# Fitting a minibinder to ribosomal protein uL18

The target is uL18, a protein of the large subunit of the bacterial ribosome. The site considered here is a patch of strands and loops where aromatic, polar and charged side chains lie close together. A binder must match their shapes while compensating any polar group that it takes away from water.

Target sequence: MPSQKVQAKNRRHQRSIGRMHGTVDKPRLVIYRSNTAMYAQLIDDNTGKALAAASDMKMKSGTKMEKAKNVGTDLAKKALEAKITTCVFDRNGLKYHGRVKAVAEGAREGGLKF

Starting binder, 69 residues: SEQDRIRSRYHDLMFGHGRFPDQALRHDRRRGTFTLYRADAQGRRVRVRRWDIAGMARFVVRLDARLRQ

Predicted starting complex, target first:
């Protein structure tokens, strides 16, 4: 087992690098925007696992804004099915407006608190 | 930026081929690095792989080729 000194050092490192840190109970909601689609994930940073994900890749109708909102709603539905109700919102360096805002609002309307 | 385009391409490939990744790709924009983690058998996070920008660009090209097969 690591010593108390080593464990304390590891905790300091985790705090300094994990400013936006998700857990299984309160995962990190991350939004990715590409030229072709909006994606969102709920991530447990303790394990590195994505607990849920949604995208607009297969949505055939609606404006880009409507699709983005549906990504948020779909993500929230999957989260609630997994008994996840809260999250930490990580804009991933993006401005909070437009499609990013739409995803966040859809997630809130779908029942995620953040 | 070039690293943002590379990250987006990675996600487009993974999601576009119906692969909702169960591993998070962490992108440190300041350092220009990409890190992939997984959980070990005890649930502890371990680093699987780390790339600089050029390495990730090459990985994305290889990934694209593999997924098209």
């Amino acid at each position: 087992m690591p010593s108390q000194k080593v464990q304390a050092k590891n905790r300091r490192h985790q705090r300094s690098i994990g400013r936006m840190h998700g857990t299984v109970d309160k995962p990190r909601l991350v939004i990715y925007r590409s030229n072709t689609a909006m994606y969102a994930q709920l991530i447990d940073d303790n394990t590195g696992k994505a607990l849920a994900a949604a995208s607009d890749m297969k949505m055939k109708s609606g404006t880009k804004m409507e699709k983005a909102k549906n990504v948020g709603t779909d993500l929230a539905k999957k989260a609630l099915e997994a008994k996840i109700t809260t999250c930490v919102f990580d804009r991933n360096g993006l401005k909070y407006h437009g499609r990013v805002k739409a995803v966040a609002e859809g997630a809130r309307e779908g029942g995620l608190k953040f | 930026s070039e690293q943002d385009r590379i990250r987006s391409r990675y996600h487009d490939l993974m999601f576009g081929h119906g692969r909702f990744p169960d591993q998070a790709l962490r992108h440190d924009r300041r350092r220009g690095t990409f890190t992939l983690y997984r959980a070990d058998a005890q649930g502890r996070r371990v680093r699987v792989r780390r790339w600089d920008i050029a390495g990730m660009a090459r990985f994305v090209v290889r990934l694209d080729a593999r997924l098209r097969q």

All structures and shifts in binding described here are computational predictions, not observations. Each variant is made by changing the running best, initially the starting binder, which has no reliably predicted position on the target.

## 1. D22Y, R26Q and R45N

The binder's Asp22 lies in a loop, Arg26 in the first strand and Arg45 in the third, none with assignable contacts. Consider D22Y, R26Q and R45N, which together tend to worsen predicted binding. With three charges removed the binder still has no settled position, so contacts cannot explain the decline.

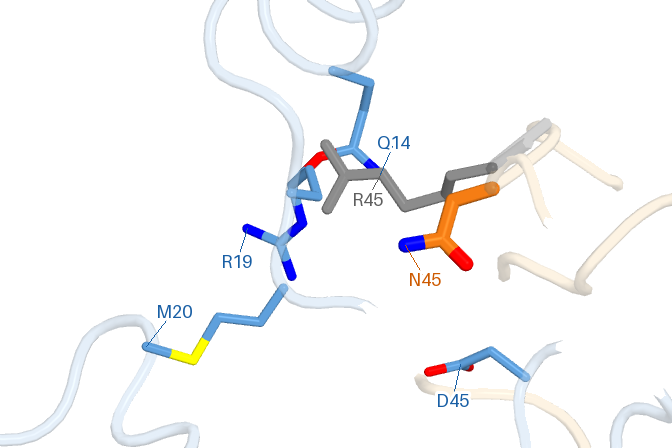
R45N near target Arg19, Met20 and Asp45, with the old binder overlaid on the new pose, the old side chain gray, the new one orange and target residues blue. These views use one predicted model apiece and draw its polar contacts as dashes; the text follows the consensus of the predictions, so the two can differ.

## 2. R7E, D12K and R38T

The binder is altered by R7E and D12K in the first helix and R38T in the second strand, positions with no established partners. Its predicted grip stays about as it was, and the changes are not kept.

Contacts do emerge: Glu7 rests against target Tyr32, Lys12 grazes target Tyr39 and Met57, and Thr38 brushes target Thr47. Such mostly glancing contacts may be too meager to help.

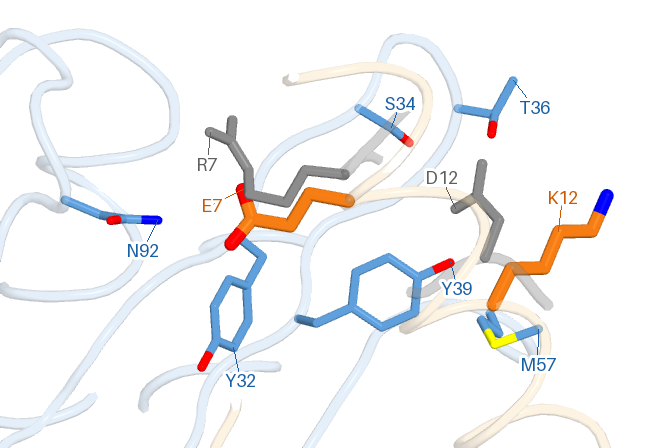
D12K and R7E with target Tyr32, Tyr39 and Met57.

## 3. H11R, A24T and R26Y

Binder His11, in the first helix, and Ala24 and Arg26, in the first strand, have no defined contacts. After H11R, A24T and R26Y, the binder is predicted to hold on more loosely than the running best does. It cannot be placed reliably, which leaves the cause open.

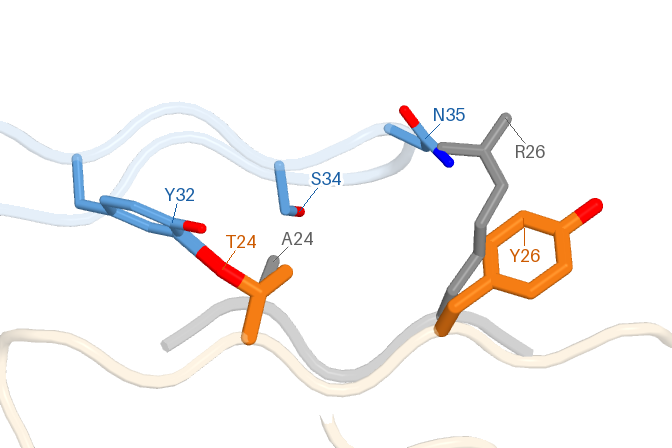
R26Y and A24T near target Tyr32, Ser34 and Asn35, with the old binder overlaid on the new pose.

## 4. D64E

D64E lengthens an acidic side chain with no known partner in the binder's second helix. Think of it as neutral for predicted binding. The docking stays uncertain, and one extra methylene probably alters little. The starting binder remains the running best.

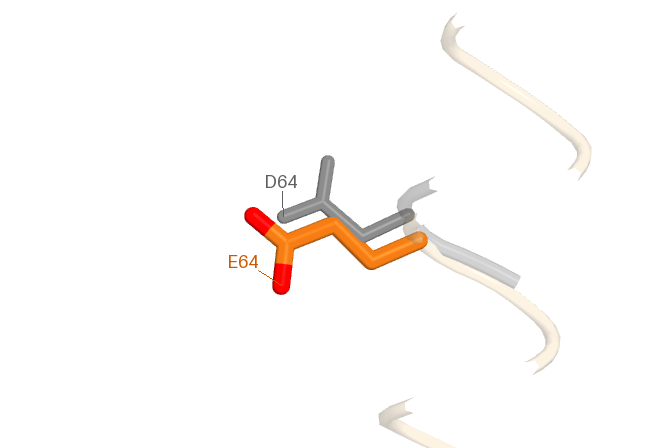
D64E, with no target residue near enough to draw.

## 5. H11I

In the first helix, binder His11 presents a polar ring with no assignable contact. Consider H11I, which improves predicted binding greatly.

The binder now has a defined position, with Ile11 nestled against target Tyr32 and Tyr39. A branched hydrocarbon probably suits these aromatic rings because it covers them without burying histidine's hydrogen-bonding nitrogens. The change is made alone, so the credit is its own, and it is carried forward.

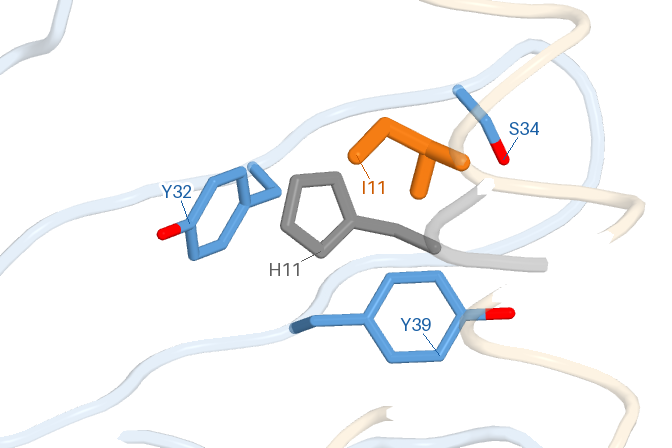
H11I with target Tyr32, Ser34 and Tyr39.

## 6. F20V

In the new running best, loop residue Phe20 lies against target Tyr39, Gln41 and Ala53, and its backbone hydrogen-bonds to that glutamine. The binder is altered by F20V. Its modelled grip is thereby loosened severely, and the defined docking disappears. Valine is hydrophobic too, but probably too short to cover the surface that the ring spans.

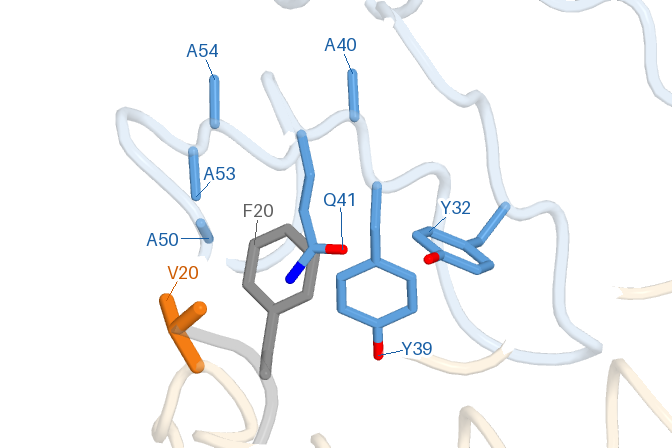
F20V with target Tyr39, Gln41 and Ala53.

## 7. I11L, F20A and R45V

Binder Ile11 and Phe20 both meet target Tyr39. Binder Arg45 hydrogen-bonds to the backbone of target Asp45 and lies along target Thr47 and Gly48. After I11L, F20A and R45V, the binder is expected to hold on far more loosely than the running best does.

No dependable arrangement remains. Losing the ring could suffice, as F20V suggests, so leucine at position 11 cannot be judged separately.

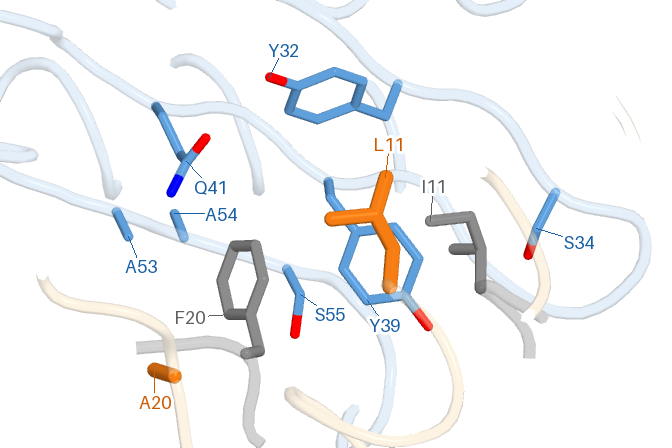
F20A and I11L with target Tyr32, Tyr39 and Gln41.

## 8. D4E, G16H and F20E

In the binder's first helix, Asp4 has no steady partner and Gly16 skims target Tyr39 and Met57, while the loop's Phe20 also covers that tyrosine. Think of D4E, G16H and F20E as a downgrade to predicted binding.

The binder shifts. Glu20 forms a salt bridge with target Arg28, hydrogen-bonds to target Tyr32 and touches target Ile43, but approaches the like charge of target Asp45. Glu4 grazes target Asn35, and His16 finds no lasting partner. Binder Phe15 gains contact with target Ser55, whereas binder Arg7 loses its hydrogen bonds to target Asn92. The new interactions apparently fail to repay those given up.

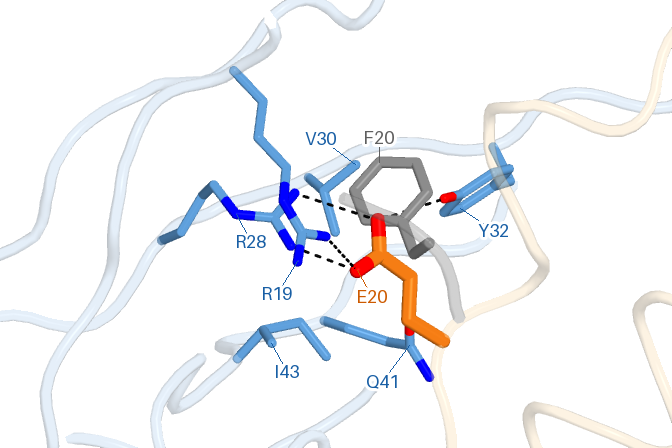
F20E near target Arg28, Tyr32 and Ile43, with the old binder overlaid on the new pose.

## 9. F20M, D28L and R29K

Besides the ring contacts of Phe20, the binder has a salt bridge from Asp28 to target Arg19, and its Arg29 leans on target Gly93. Consider F20M, D28L and R29K, which worsen predicted binding sharply. The model no longer places the binder with confidence. Flexible methionine may replace a flat ring poorly, and the lost ion pair may add to the cost.

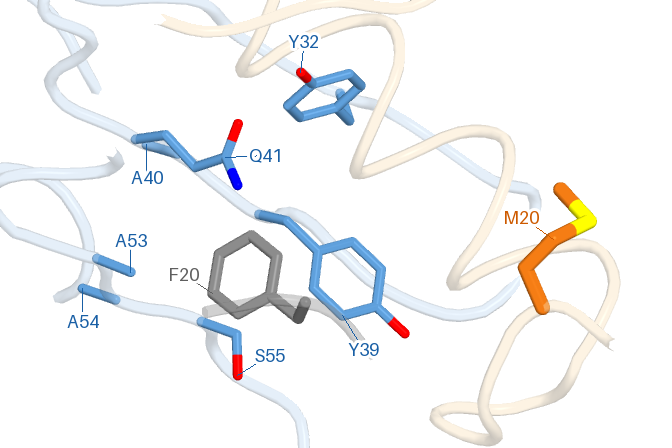
F20M near target Tyr39, Gln41 and Ala53, with the variant overlaid on the earlier pose.

## 10. I11Q, P21W and R26H

Binder Ile11 contacts the two target tyrosines, and Pro21 just reaches target Ala50. Binder Arg26 pairs with target Asp45 and hydrogen-bonds to the backbone of target Met20, but sits near the target's positive Arg19 and Arg28.

The binder is altered by I11Q, P21W and R26H. Its computed grip is thereby greatly loosened, with no clear docking left. A polar amide at position 11 is a plausible cause, though the changes cannot be separated.

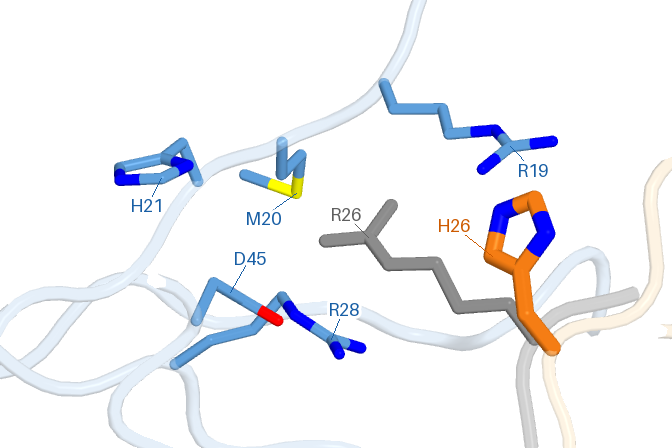
R26H near target Arg19, Arg28 and Asp45, with the variant overlaid on the earlier pose.

## 11. D12G, R26S and H27R

Binder Asp12 hydrogen-bonds to target Ser34 and Thr36, Arg26 pairs with target Asp45, and His27 lightly touches target Asn92. After D12G, R26S and H27R, the predicted hold is far looser than that of the running best, and the placement becomes uncertain. Glycine removes the hydrogen-bonding carboxylate and may weaken the helix, either of which could contribute.

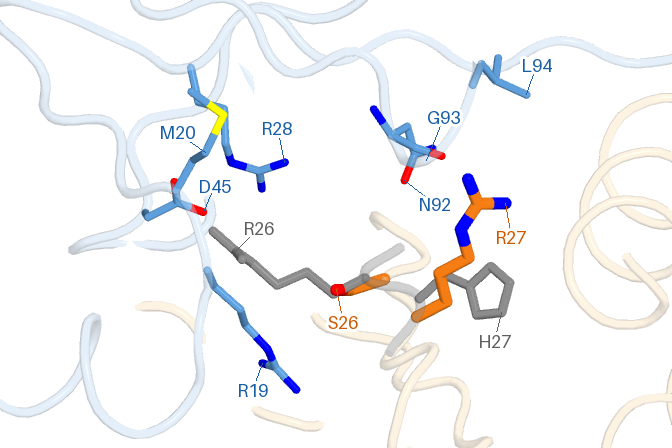
R26S and H27R near target Arg19, Asp45 and Asn92, with the variant overlaid on the earlier pose.

## 12. I11T, L25M and D28Y

Target Tyr32 touches binder Ile11 and hydrogen-bonds to the backbone of binder Leu25, while target Arg19 pairs with binder Asp28. Think of I11T, L25M and D28Y as a major downgrade to modelled binding. No reliable complex emerges. Threonine keeps isoleucine's branching but is smaller and more polar, which may matter alongside the lost salt bridge.

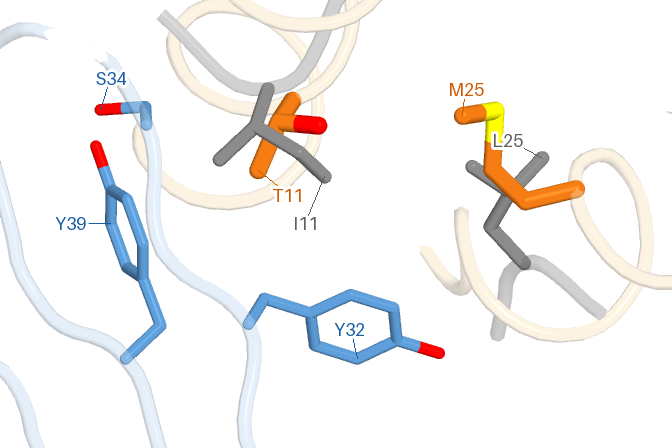
I11T and L25M with target Tyr32, Ser34 and Tyr39.

## 13. Q23F

Binder Gln23, in the first strand, hydrogen-bonds through its backbone to target Gln41. Consider Q23F, which makes predicted binding much worse. Phe23 only grazes target Gln41 and Gly48, and the hydrogen bond is gone. The bulky ring may displace the strand while gaining little contact itself.

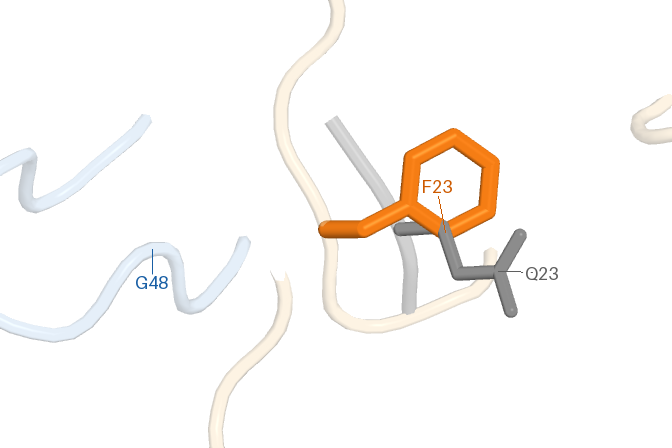
Q23F beside target Gly48.

## 14. F20T

The binder is altered by F20T, replacing the ring that lies on target Tyr39, Gln41 and Ala53. Its predicted grip is thereby loosened drastically, and its position is unresolved. Threonine and valine share a shape and both fare badly, suggesting that lost ring surface matters more than polarity.

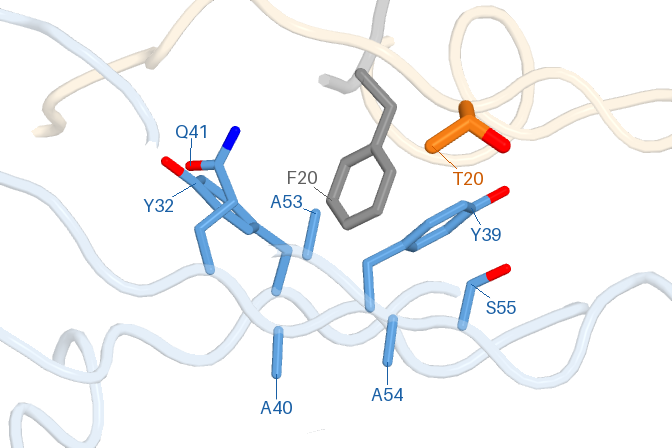
F20T near target Tyr39, Gln41 and Ala53, with the variant overlaid on the earlier pose.

## 15. I11P, D12A and R38M

Binder Ile11 meets the target tyrosines, Asp12 bonds to target Ser34 and Thr36, and Arg38 skirts target Thr47 and Gly48. After I11P, D12A and R38M, the binder is computed to hold on much more loosely than the running best does, with no settled orientation. Proline probably distorts the helix, and alanine cannot replace the carboxylate's hydrogen bonds.

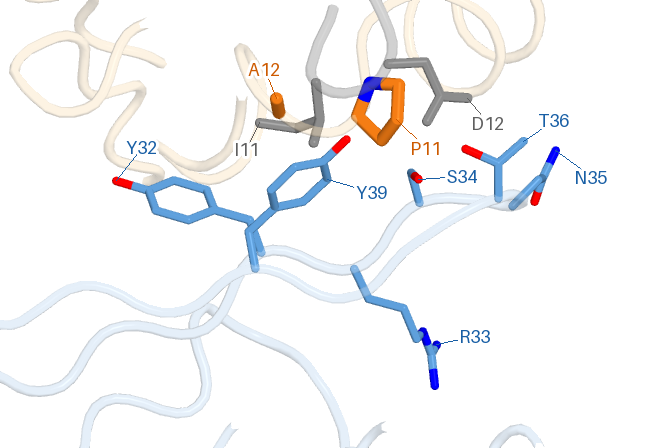
D12A and I11P near target Tyr32, Ser34, Thr36 and Tyr39, with the variant overlaid on the earlier pose.

## 16. Q3R, R19M and R26V

The binder's helical Gln3 and loop Arg19 lack steady partners, while its Arg26 pairs with target Asp45 close to two target arginines. Think of Q3R, R19M and R26V as a large upgrade to predicted binding. All three are kept.

Val26 rests against target Arg19, Met19 brushes target Gln41, and Arg3 makes no lasting contact. New hydrogen bonds join binder Ser8 to target Asn35 and binder Asp12 to target Tyr39, and binder Phe15 reaches target Gln41. Binder Arg7 loses its bonds to target Asn92.

Trading charge repulsion for nonpolar contact at position 26 may outweigh the lost salt bridge. However, variants with glutamine, tyrosine, histidine or serine there all fare worse, each carrying other changes, and no variant isolates valine's contribution.

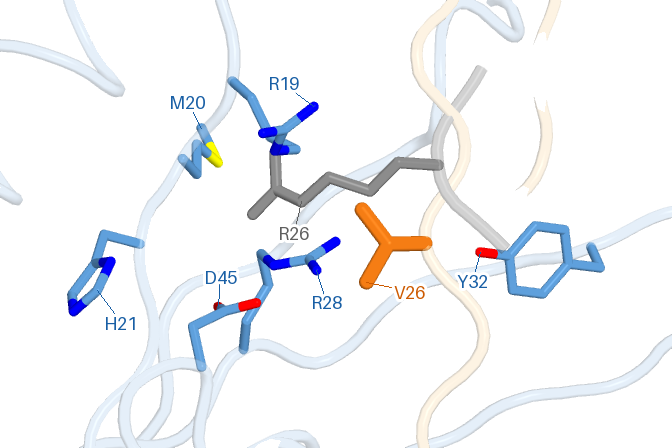
R26V with target Arg19, Met20, Arg28 and Asp45.

## What the target asks of a binder

The best design overall carries Q3R, H11I, R19M and R26V, and its predicted interface is well defined.

Final sequence: SERDRIRSRYIDLMFGHGMFPDQALVHDRRRGTFTLYRADAQGRRVRVRRWDIAGMARFVVRLDARLRQ

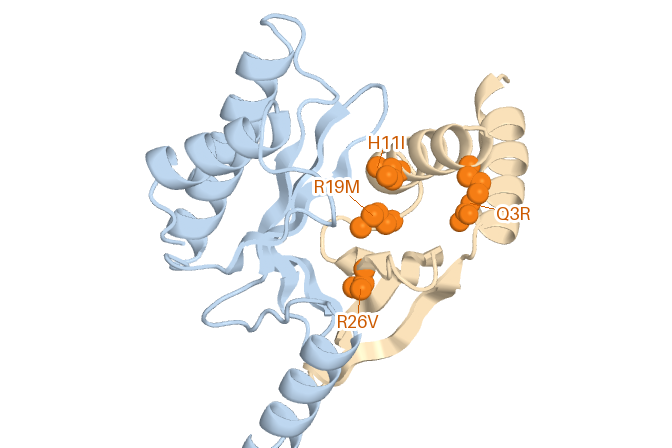
The final complex, with the target pale blue, the binder pale orange and side chains that differ from the start as orange spheres.

The predictions favor nonpolar cover for target Tyr32 and Tyr39, supplied by binder Ile11 and Phe15, with hydrogen bonds from binder Ser8 and Asp12 alongside. They also favor keeping binder Phe20: every variant replacing it loses ground, although it is not among the final design's main contacts.

Binder residues 22 to 25 and 27 provide backbone hydrogen bonds, and Arg45 reaches the target loop around Asp45. At binder position 26, valine is favored over arginine, at least in company with Arg3 and Met19.

The predictions argue most directly against histidine at position 11, small branched side chains at 20 and phenylalanine at 23. Less directly, they discourage other polar residues or proline at 11, and removal of the carboxylate at 12.